Side-chain substitutions in an antibody Fv modelled against a MafI family immunity protein

The surface covered by the binder was a mostly helical face of a MafI family immunity protein from an unclassified Pseudomonas, where acidic side chains lay among leucines and aromatic rings, bordered by loops. Every structure and every effect on binding described here was a computational judgement drawn from a predicted interface, and none was measured.

Target sequence: MHHRNKDLRADFIEVLDEVSTLMSMAYEQLGPVPEDHALAQAGLENGREAVLDYVDHNEASLAFEHLLYMIDEPPLVISKKCRVVLARIATTLEMPFNE

Starting Fv: VH: EVKLVESGGGLVKPGGSLKLSCAASGFSMLYSWMSWIRQTPEKRLEWVATIIGRFENTYYPDSVKGRFTISKDNARNTLYLQMSSLRSGDTALYYCTRSRPGLNSKLVWGQGTTVTVSS VL: DVLMTQTPLSLPVSLGDQASISCRSSQSIDESDPFISLEWYLQKPGQSPKLLIYKASNRASGVPDRFSGSGSGTDFTLKISRVEAEDLGVYYCFQRSYRSFTFGSGTKLEIK

A model of the two together, with the target as the first chain:
């Protein structure tokens, strides 16, 4: 349990590193964000902190939910490497995930 | 614009069943945190049920657990509340609410649909 | 189970008065917890509740600065510095989490 949480957190960080980079690129391409745009959602802009807060509060399934929300809502196109790590997270949490 | 419209309320006898609907527009329900909250004739607010996001985890207070089922149809962007074994204490105005993921998001409320449980 | 106790249940005022409403929780609320928000709502007749304050002290967008929230732990206060006619109605405190809500019993703000 303790060992799996450490490995699990590292997997979340690996995905978040890519997702945060892609999110930053999306904000840069758009420029000023209209209030009705998908990127106006605080859960996207502050998503890294939210996901890690969920992981650190033993709410890893909510963390995974929020991570998928960050990927799907903009949407973002993630790498195959990132998808493999997502699949590992899903397996660890016993949650469904289609690559 | 974000909008929630509840329907399906009515008069029902104790022990009866009723299904409420909440049609949502202006946002996708897929990742939303959706809840039912009711207001009694005495103006007390009571939480009834919550369904969370894509994986649809559900939560209920003990007062309705086993009698009520929250569900949603993402393709129709509609939230449901299936109520059974209704009691007089279930008489209320039932509100549908939506939050985006995280507690930084303002709740959106519908106008409510009235359920009356009476002999 | 968390219980939220509001006082007073009825608060008669004259326009221009200061009003103060108290909310007490049976369990301590940590506003730094990302999963909990102590909120204040106003419900006018025939309307759904409208957010005034979130995370105990933050005014929601569009809420006049005559409204202020304060408190921590188990004791929370909503203050209205100069009551206007549009402020009349029932005030509720909420403890909101990602899965559930706990509500105070309400305080009716009304003209003397």

Numbering was sequential along each chain and followed no antibody scheme. Binder residues are marked HC (heavy chain) or LC (light chain), and unmarked residues belong to the target.

Initially, HC Y31 in CDR-H1 lay against E65, L68, Y69 and D72 and hydrogen-bonded to D72. In CDR-H2, HC R54 touched L68 and formed a salt bridge with D72, HC F55 rested on F64, E65, L68, M95 and P96, and both made backbone hydrogen bonds to E65. In CDR-H3, HC R100 met Q41 and HC P101 met Y69. In CDR-L1, LC P34 and LC F35 contacted H57, the latter also reaching Y54, while LC Y98 in CDR-L3 touched L62 and hydrogen-bonded to E59. Each step began from the best design so far, the incumbent, and was compared with it.

In step 1, when R to I at HC position 54 and F to V at HC position 55 were introduced, the predicted complex was far weaker. The variant could not be placed reliably, so its contacts were unknown. Isoleucine cannot form the salt bridge to D72, and valine offers much less surface to F64 and M95; either loss may have mattered.

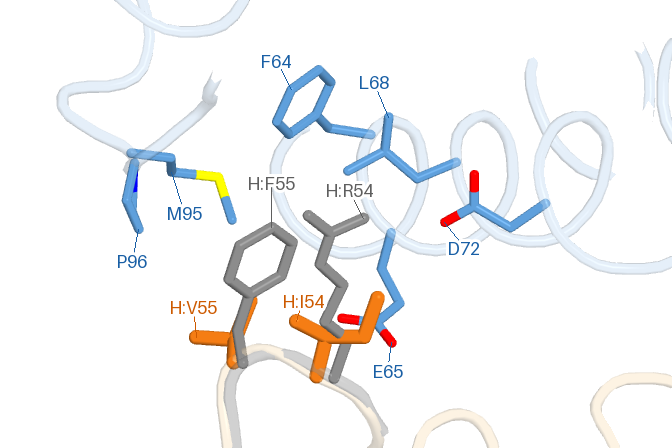
HC R54 to I and HC F55 to V, laid onto the earlier pose, with old side chains gray, new ones orange, and target F64, E65, L68, D72, M95 and P96 blue. The close-ups each come from a single predicted structure, whose polar contacts are dashed; the description keeps to bonds found in a majority of the models.

Step 2 set I to T at HC position 52, R to L at HC position 54 and Y to R at LC position 98 against the incumbent, and computed binding was greatly inferior. No dependable pose emerged. HC I52 in CDR-H2 had only grazed L62, whereas the other two residues had made polar bonds to D72 and E59, but the damage could not be apportioned.

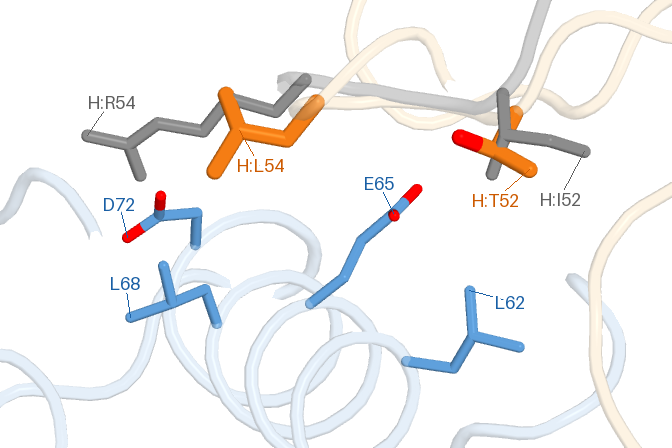
HC R54 to L and HC I52 to T near L62, E65, L68 and D72.

In step 3, R to Y at HC position 54, R to Q at HC position 100 and P to N at LC position 34 appeared highly detrimental to predicted binding. The original residues had reached D72, Q41 and H57, respectively, and their replacements could not be located with confidence. Removing two positive charges plausibly suited this acidic face poorly.

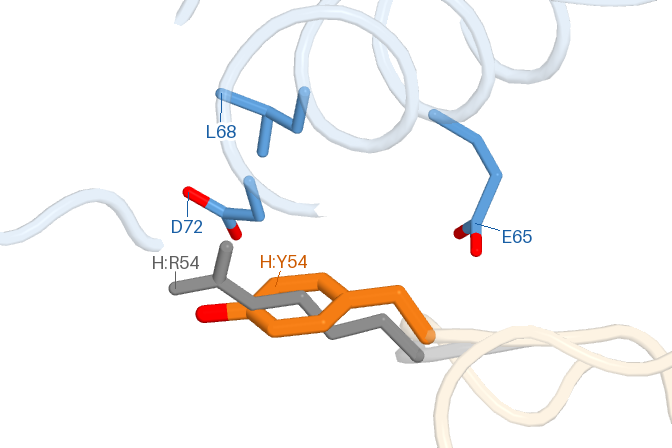
HC R54 to Y, laid onto the earlier pose beside E65, L68 and D72.

Step 4 paired Y to V at HC position 31 with R to L at HC position 54, which greatly weakened the modelled interaction. The binding geometry was left uncertain. Both original side chains had bonded to D72, and aliphatic replacements can offer a carboxylate neither a hydrogen bond nor a countercharge.

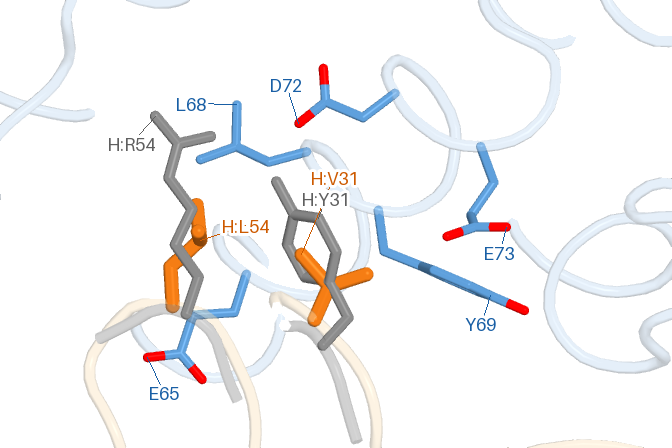
HC Y31 to V and HC R54 to L near E65, L68, Y69 and D72.

In step 5, the model suggested that P to F at LC position 34 did not appreciably affect recognition of the target. Proline had touched H57; phenylalanine instead lay along N46, E49, A50 and D53, with a backbone hydrogen bond to D53, and LC Y98 gained contact with Y54. However, LC D33 came close to D53, and repulsion between the carboxylates may have offset these gains. The substitution was not kept.

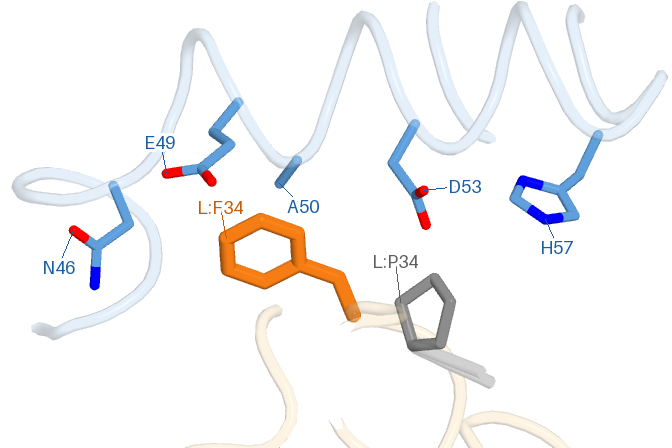
LC P34 to F with N46, E49, A50, D53 and H57.

With Y to S at HC position 31 in step 6, predicted binding went down. Serine merely brushed E65 and Y69, giving up the packing on L68 and the hydrogen bond to D72. A hydroxyl alone therefore seemed insufficient without a ring to cover the helix and carry the donor out to the acid.

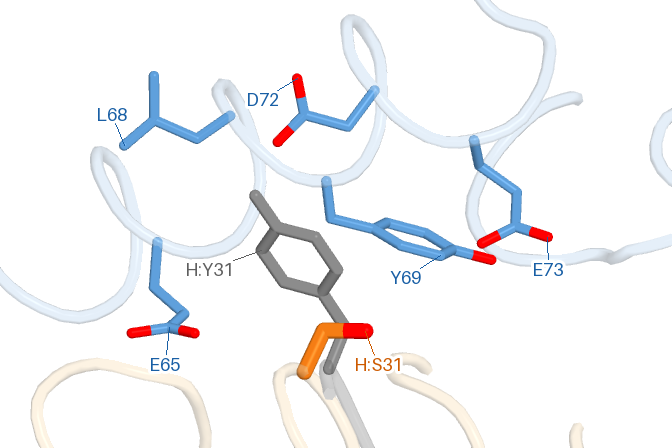
HC Y31 to S facing E65, L68, Y69 and D72.

When step 7 introduced P to K at HC position 101 and F to L at LC position 35, the computed complex was much weaker. No trustworthy arrangement was obtained. A rigid residue against Y69 and an aromatic ring against Y54 and H57 had been replaced together, so their contributions could not be separated.

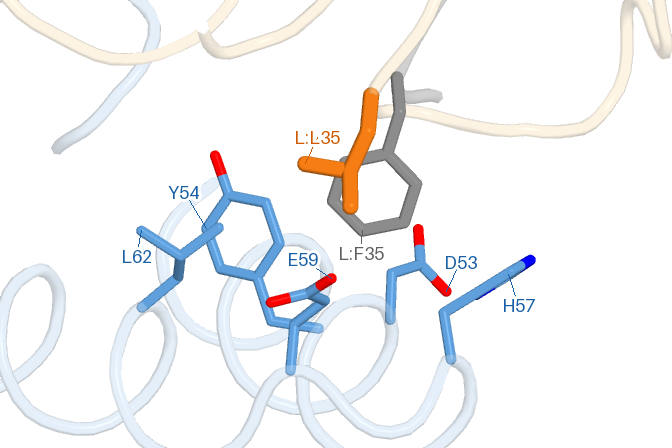
LC F35 to L among D53, Y54, H57, E59 and L62.

The step 8 variant, with Y to L at HC position 31 and F to Y at LC position 35, was compared with the incumbent, and its predicted binding was far inferior. Its placement was unresolved. Leucine could not preserve the hydrogen bond to D72, while the effect of adding a hydroxyl to the LC ring remained unknown.

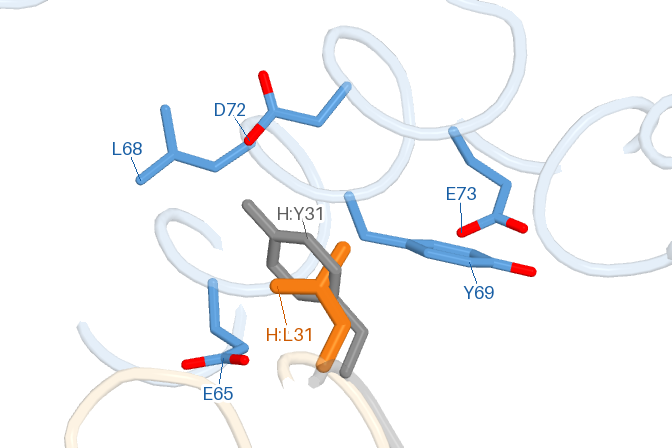
HC Y31 to L, laid onto the earlier pose beside E65, L68, Y69 and D72.

In step 9, G to V at HC position 53 appeared severely detrimental to modelled binding. This CDR-H2 glycine had scarcely touched E65, and the variant gave no reliable pose, so contacts did not explain the result. Glycine permits tight spacing and unusual backbone angles, and valine may have disturbed the loop presenting HC R54 and HC F55.

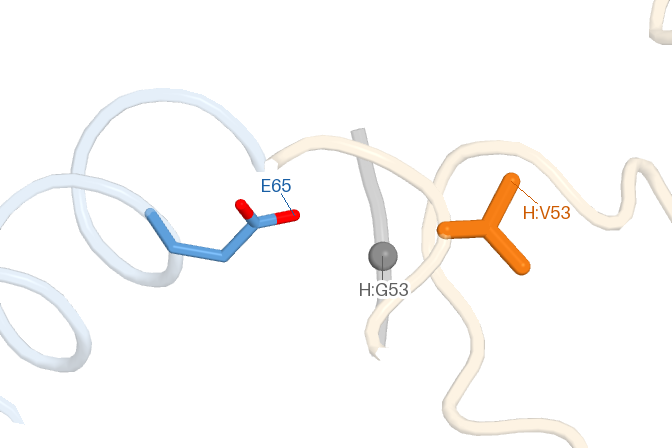
HC G53 to V, laid onto the earlier pose next to E65.

The main finding for P to M at HC position 101, in step 10, was that it weakened the predicted interaction. Methionine kept the contact with Y69 and added E65 and H66, so lost packing was not an evident cause. Proline's restraint on the CDR-H3 backbone may have been worth more than the extra surface.

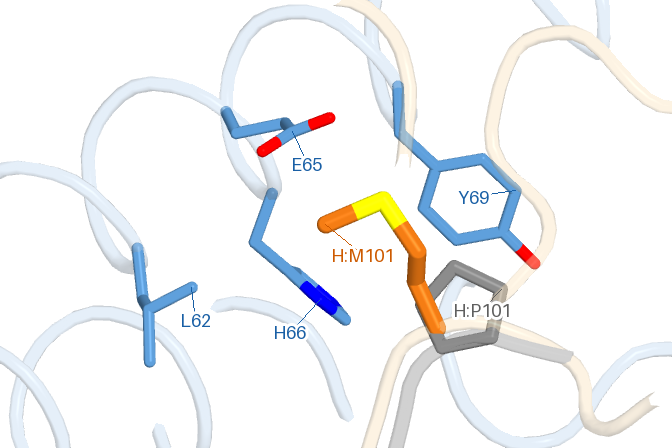
HC P101 to M with L62, E65, H66 and Y69.

For step 11, modelling suggested that R to G at HC position 100 left recognition about the same. The contact with Q41 disappeared, as did that between HC R54 and L68, while HC W33 gained contact with Y54. The Q41 contact thus seemed dispensable or readily compensated. The starting design remained the incumbent.

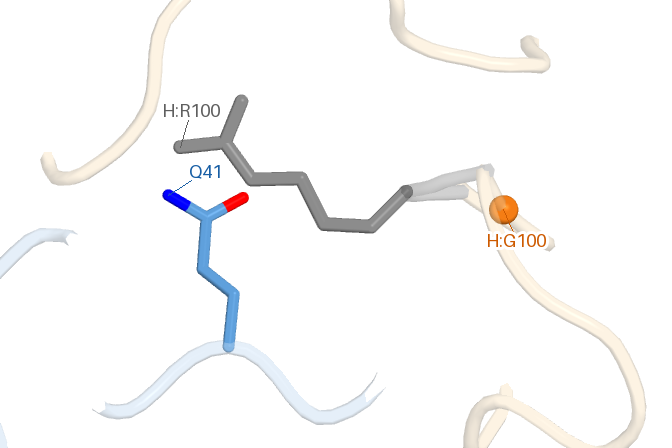
HC R100 to G beside Q41.

On making G to D at HC position 102 in step 12, computed binding went up. Glycine had made no steady contact, whereas aspartate settled against A42 and G43 and hydrogen-bonded to the G43 backbone. A short carboxylate is well suited to accepting a bond from a backbone amide, which probably gave CDR-H3 another anchor. This variant became the incumbent.

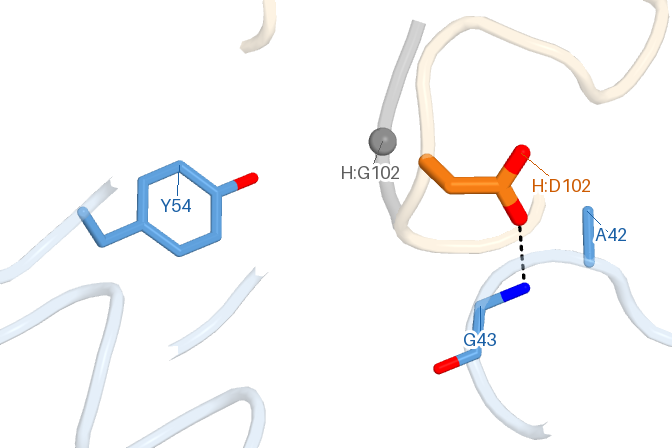
HC G102 to D with A42, G43 and Y54.

When F to H at HC position 55 was introduced in step 13, the predicted complex was essentially no different in strength. Histidine retained F64, E65, M95 and the backbone bond to E65, and added hydrogen bonds to E65 and the P96 backbone. Its packing on L68 and P96 lapsed, as did that of HC R54 on L68 and LC F35 on D53. Polar gains apparently balanced packing losses, and phenylalanine was retained.

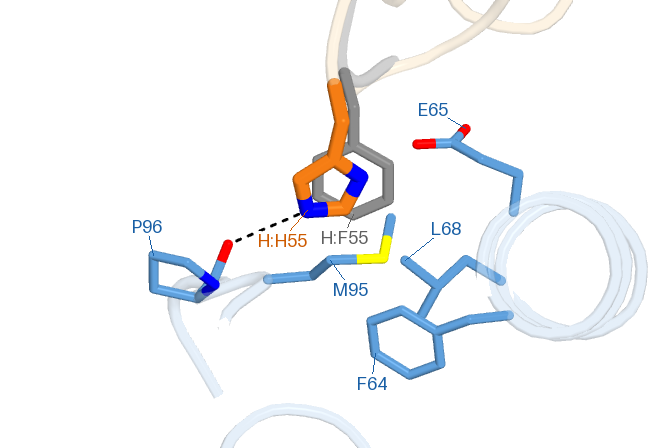
HC F55 to H among F64, E65, L68, M95 and P96.

Step 14 set D to V at HC position 102 against the incumbent, and modelled binding proved inferior. Valine still touched A42 but lost both the packing and the hydrogen bond at G43. Elsewhere, LC F35 left D53, and both it and LC Y98 gained packing on E59. Since aspartate outperformed both glycine and valine, its polar bond seemed more important than simple bulk, and it stayed.

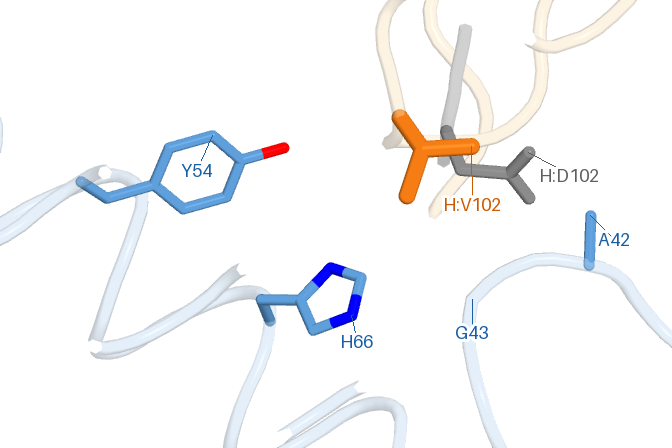
HC D102 to V with A42, G43, Y54 and H66.

In step 15, N to R at HC position 57, P to F at LC position 34 and Y to P at LC position 98 together appeared beneficial to predicted binding. Neither HC N57 nor LC P34 had a steady contact in the incumbent. Now HC R57 in CDR-H2 reached S61, and LC F34 spread over N46, E49, A50, D53 and Y54, with a backbone hydrogen bond to Y54. LC P98 kept L62 but gave up the hydrogen bond to E59, which instead gained a salt bridge from LC R99 and packing from LC F35. LC S32 also bonded to D53, while HC F55 lost P96.

Because LC F34 alone had been neutral in step 5, the benefit may have involved the new partners for D53 and E59, although no single substitution could be credited. All three were carried forward.

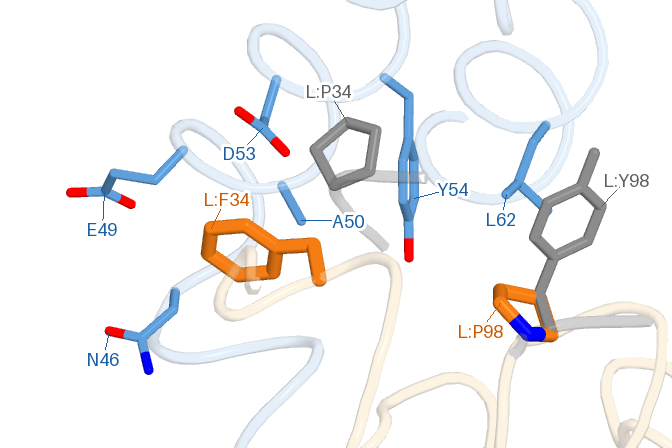
LC P34 to F and LC Y98 to P, with the old binder laid onto the new pose, near N46, E49, A50, D53, Y54 and L62.

Step 16 combined F to I at LC position 34 with P to L at LC position 98, which weakened the computed interaction. Isoleucine contacted only D53, and leucine just skimmed Y54 and L62. The bonds from LC S32 to D53 and from the HC F55 backbone to E65 were lost, along with HC D102 packing on G43, although HC Y31 regained E65 and HC F55 regained P96. Branched side chains may have seated the Fv less well than the two rings, which were retained.

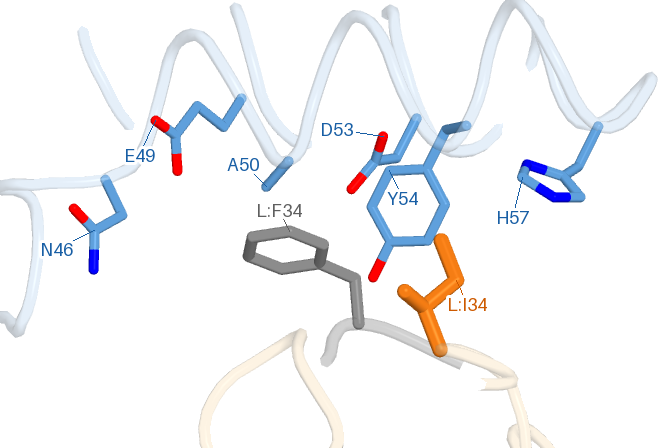
LC F34 to I with N46, E49, A50, D53, Y54 and H57.

In step 17, the model suggested that Y to M at HC position 31 and P to M at LC position 98 strongly hindered recognition, and the incumbent stood. No credible pose was available for inspection. Methionine could not replace tyrosine's hydrogen bond to D72, and it would also relax the backbone where proline had met L62; either change might have contributed.

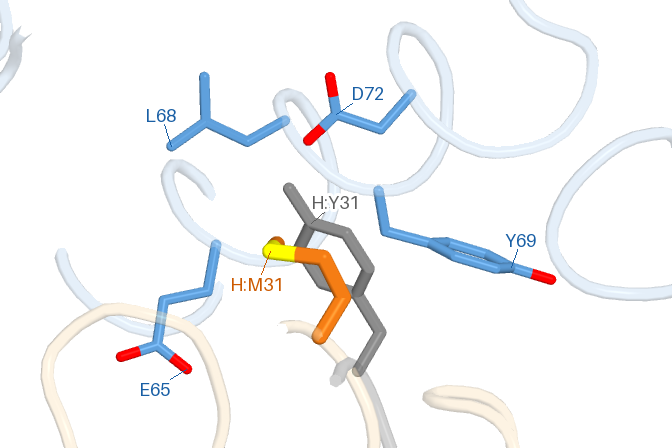
HC Y31 to M facing E65, L68, Y69 and D72.

With Y to H at HC position 31 and F to H at HC position 55 in step 18, predicted binding rose. HC H31 reproduced tyrosine's contacts with L68, Y69 and D72, including the hydrogen bond. HC H55 relinquished L68, kept its other contacts, and added hydrogen bonds to E65 and the backbones of M95 and P96. Imidazole combines a flat face with polar nitrogens, which plausibly suited both sites. HC H55 alone had been neutral in an earlier background and HC H31 was never tested alone, so the gain belonged to the pair, and both were kept.

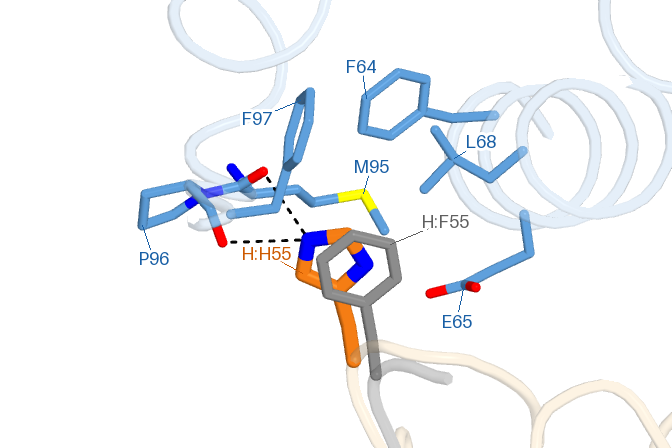
HC F55 to H with F64, E65, L68, M95, P96 and F97.

The step 18 variant was the best design overall, with a confidently modelled interface and predicted binding far better than at the start. It carried HC H31, HC H55, HC R57, HC D102, LC F34 and LC P98.

Final Fv: VH: EVKLVESGGGLVKPGGSLKLSCAASGFSMLHSWMSWIRQTPEKRLEWVATIIGRHERTYYPDSVKGRFTISKDNARNTLYLQMSSLRSGDTALYYCTRSRPDLNSKLVWGQGTTVTVSS VL: DVLMTQTPLSLPVSLGDQASISCRSSQSIDESDFFISLEWYLQKPGQSPKLLIYKASNRASGVPDRFSGSGSGTDFTLKISRVEAEDLGVYYCFQRSPRSFTFGSGTKLEIK

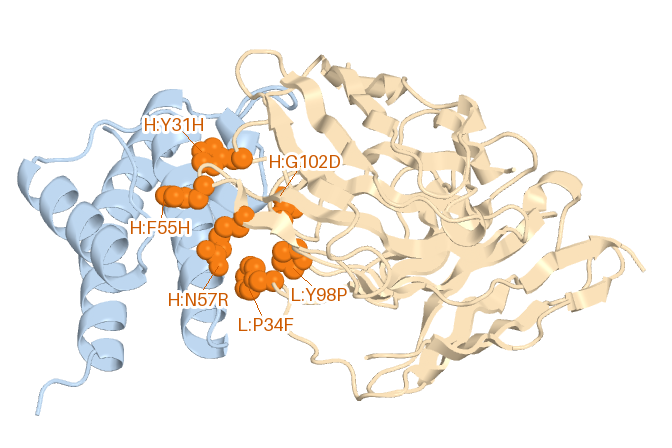
The whole final complex, with the target pale blue, the binder pale orange and side chains that differ from the start as orange spheres.

Taken together, the predictions favored a binder that covered the target's helices with rings while supplying partners for its acids. Around E65, L68, Y69 and D72, this meant an aromatic hydrogen-bond donor at HC 31, arginine at HC 54, and histidine or phenylalanine at HC 55. They also favored glycine at HC 53 and proline at HC 101, probably for loop shape, and aspartate at HC 102 to engage the G43 backbone. Phenylalanine at LC 34, proline at LC 98 and arginine at HC 57 were favored as a set, with LC F35 lying on Y54, LC S32 bonding to D53 and LC R99 pairing with E59. HC 100 tolerated the loss of its side chain.

The predictions disfavored serine at HC 31, valine at HC 53 or HC 102, and methionine at HC 101. Aliphatic residues at HC 31 or LC 34 and replacements of HC R54 or LC F35 also fared poorly, although these were tested only alongside other substitutions. Added contact alone was not enough to improve predicted binding, and each gain came with new hydrogen bonds to the target's acids or backbone.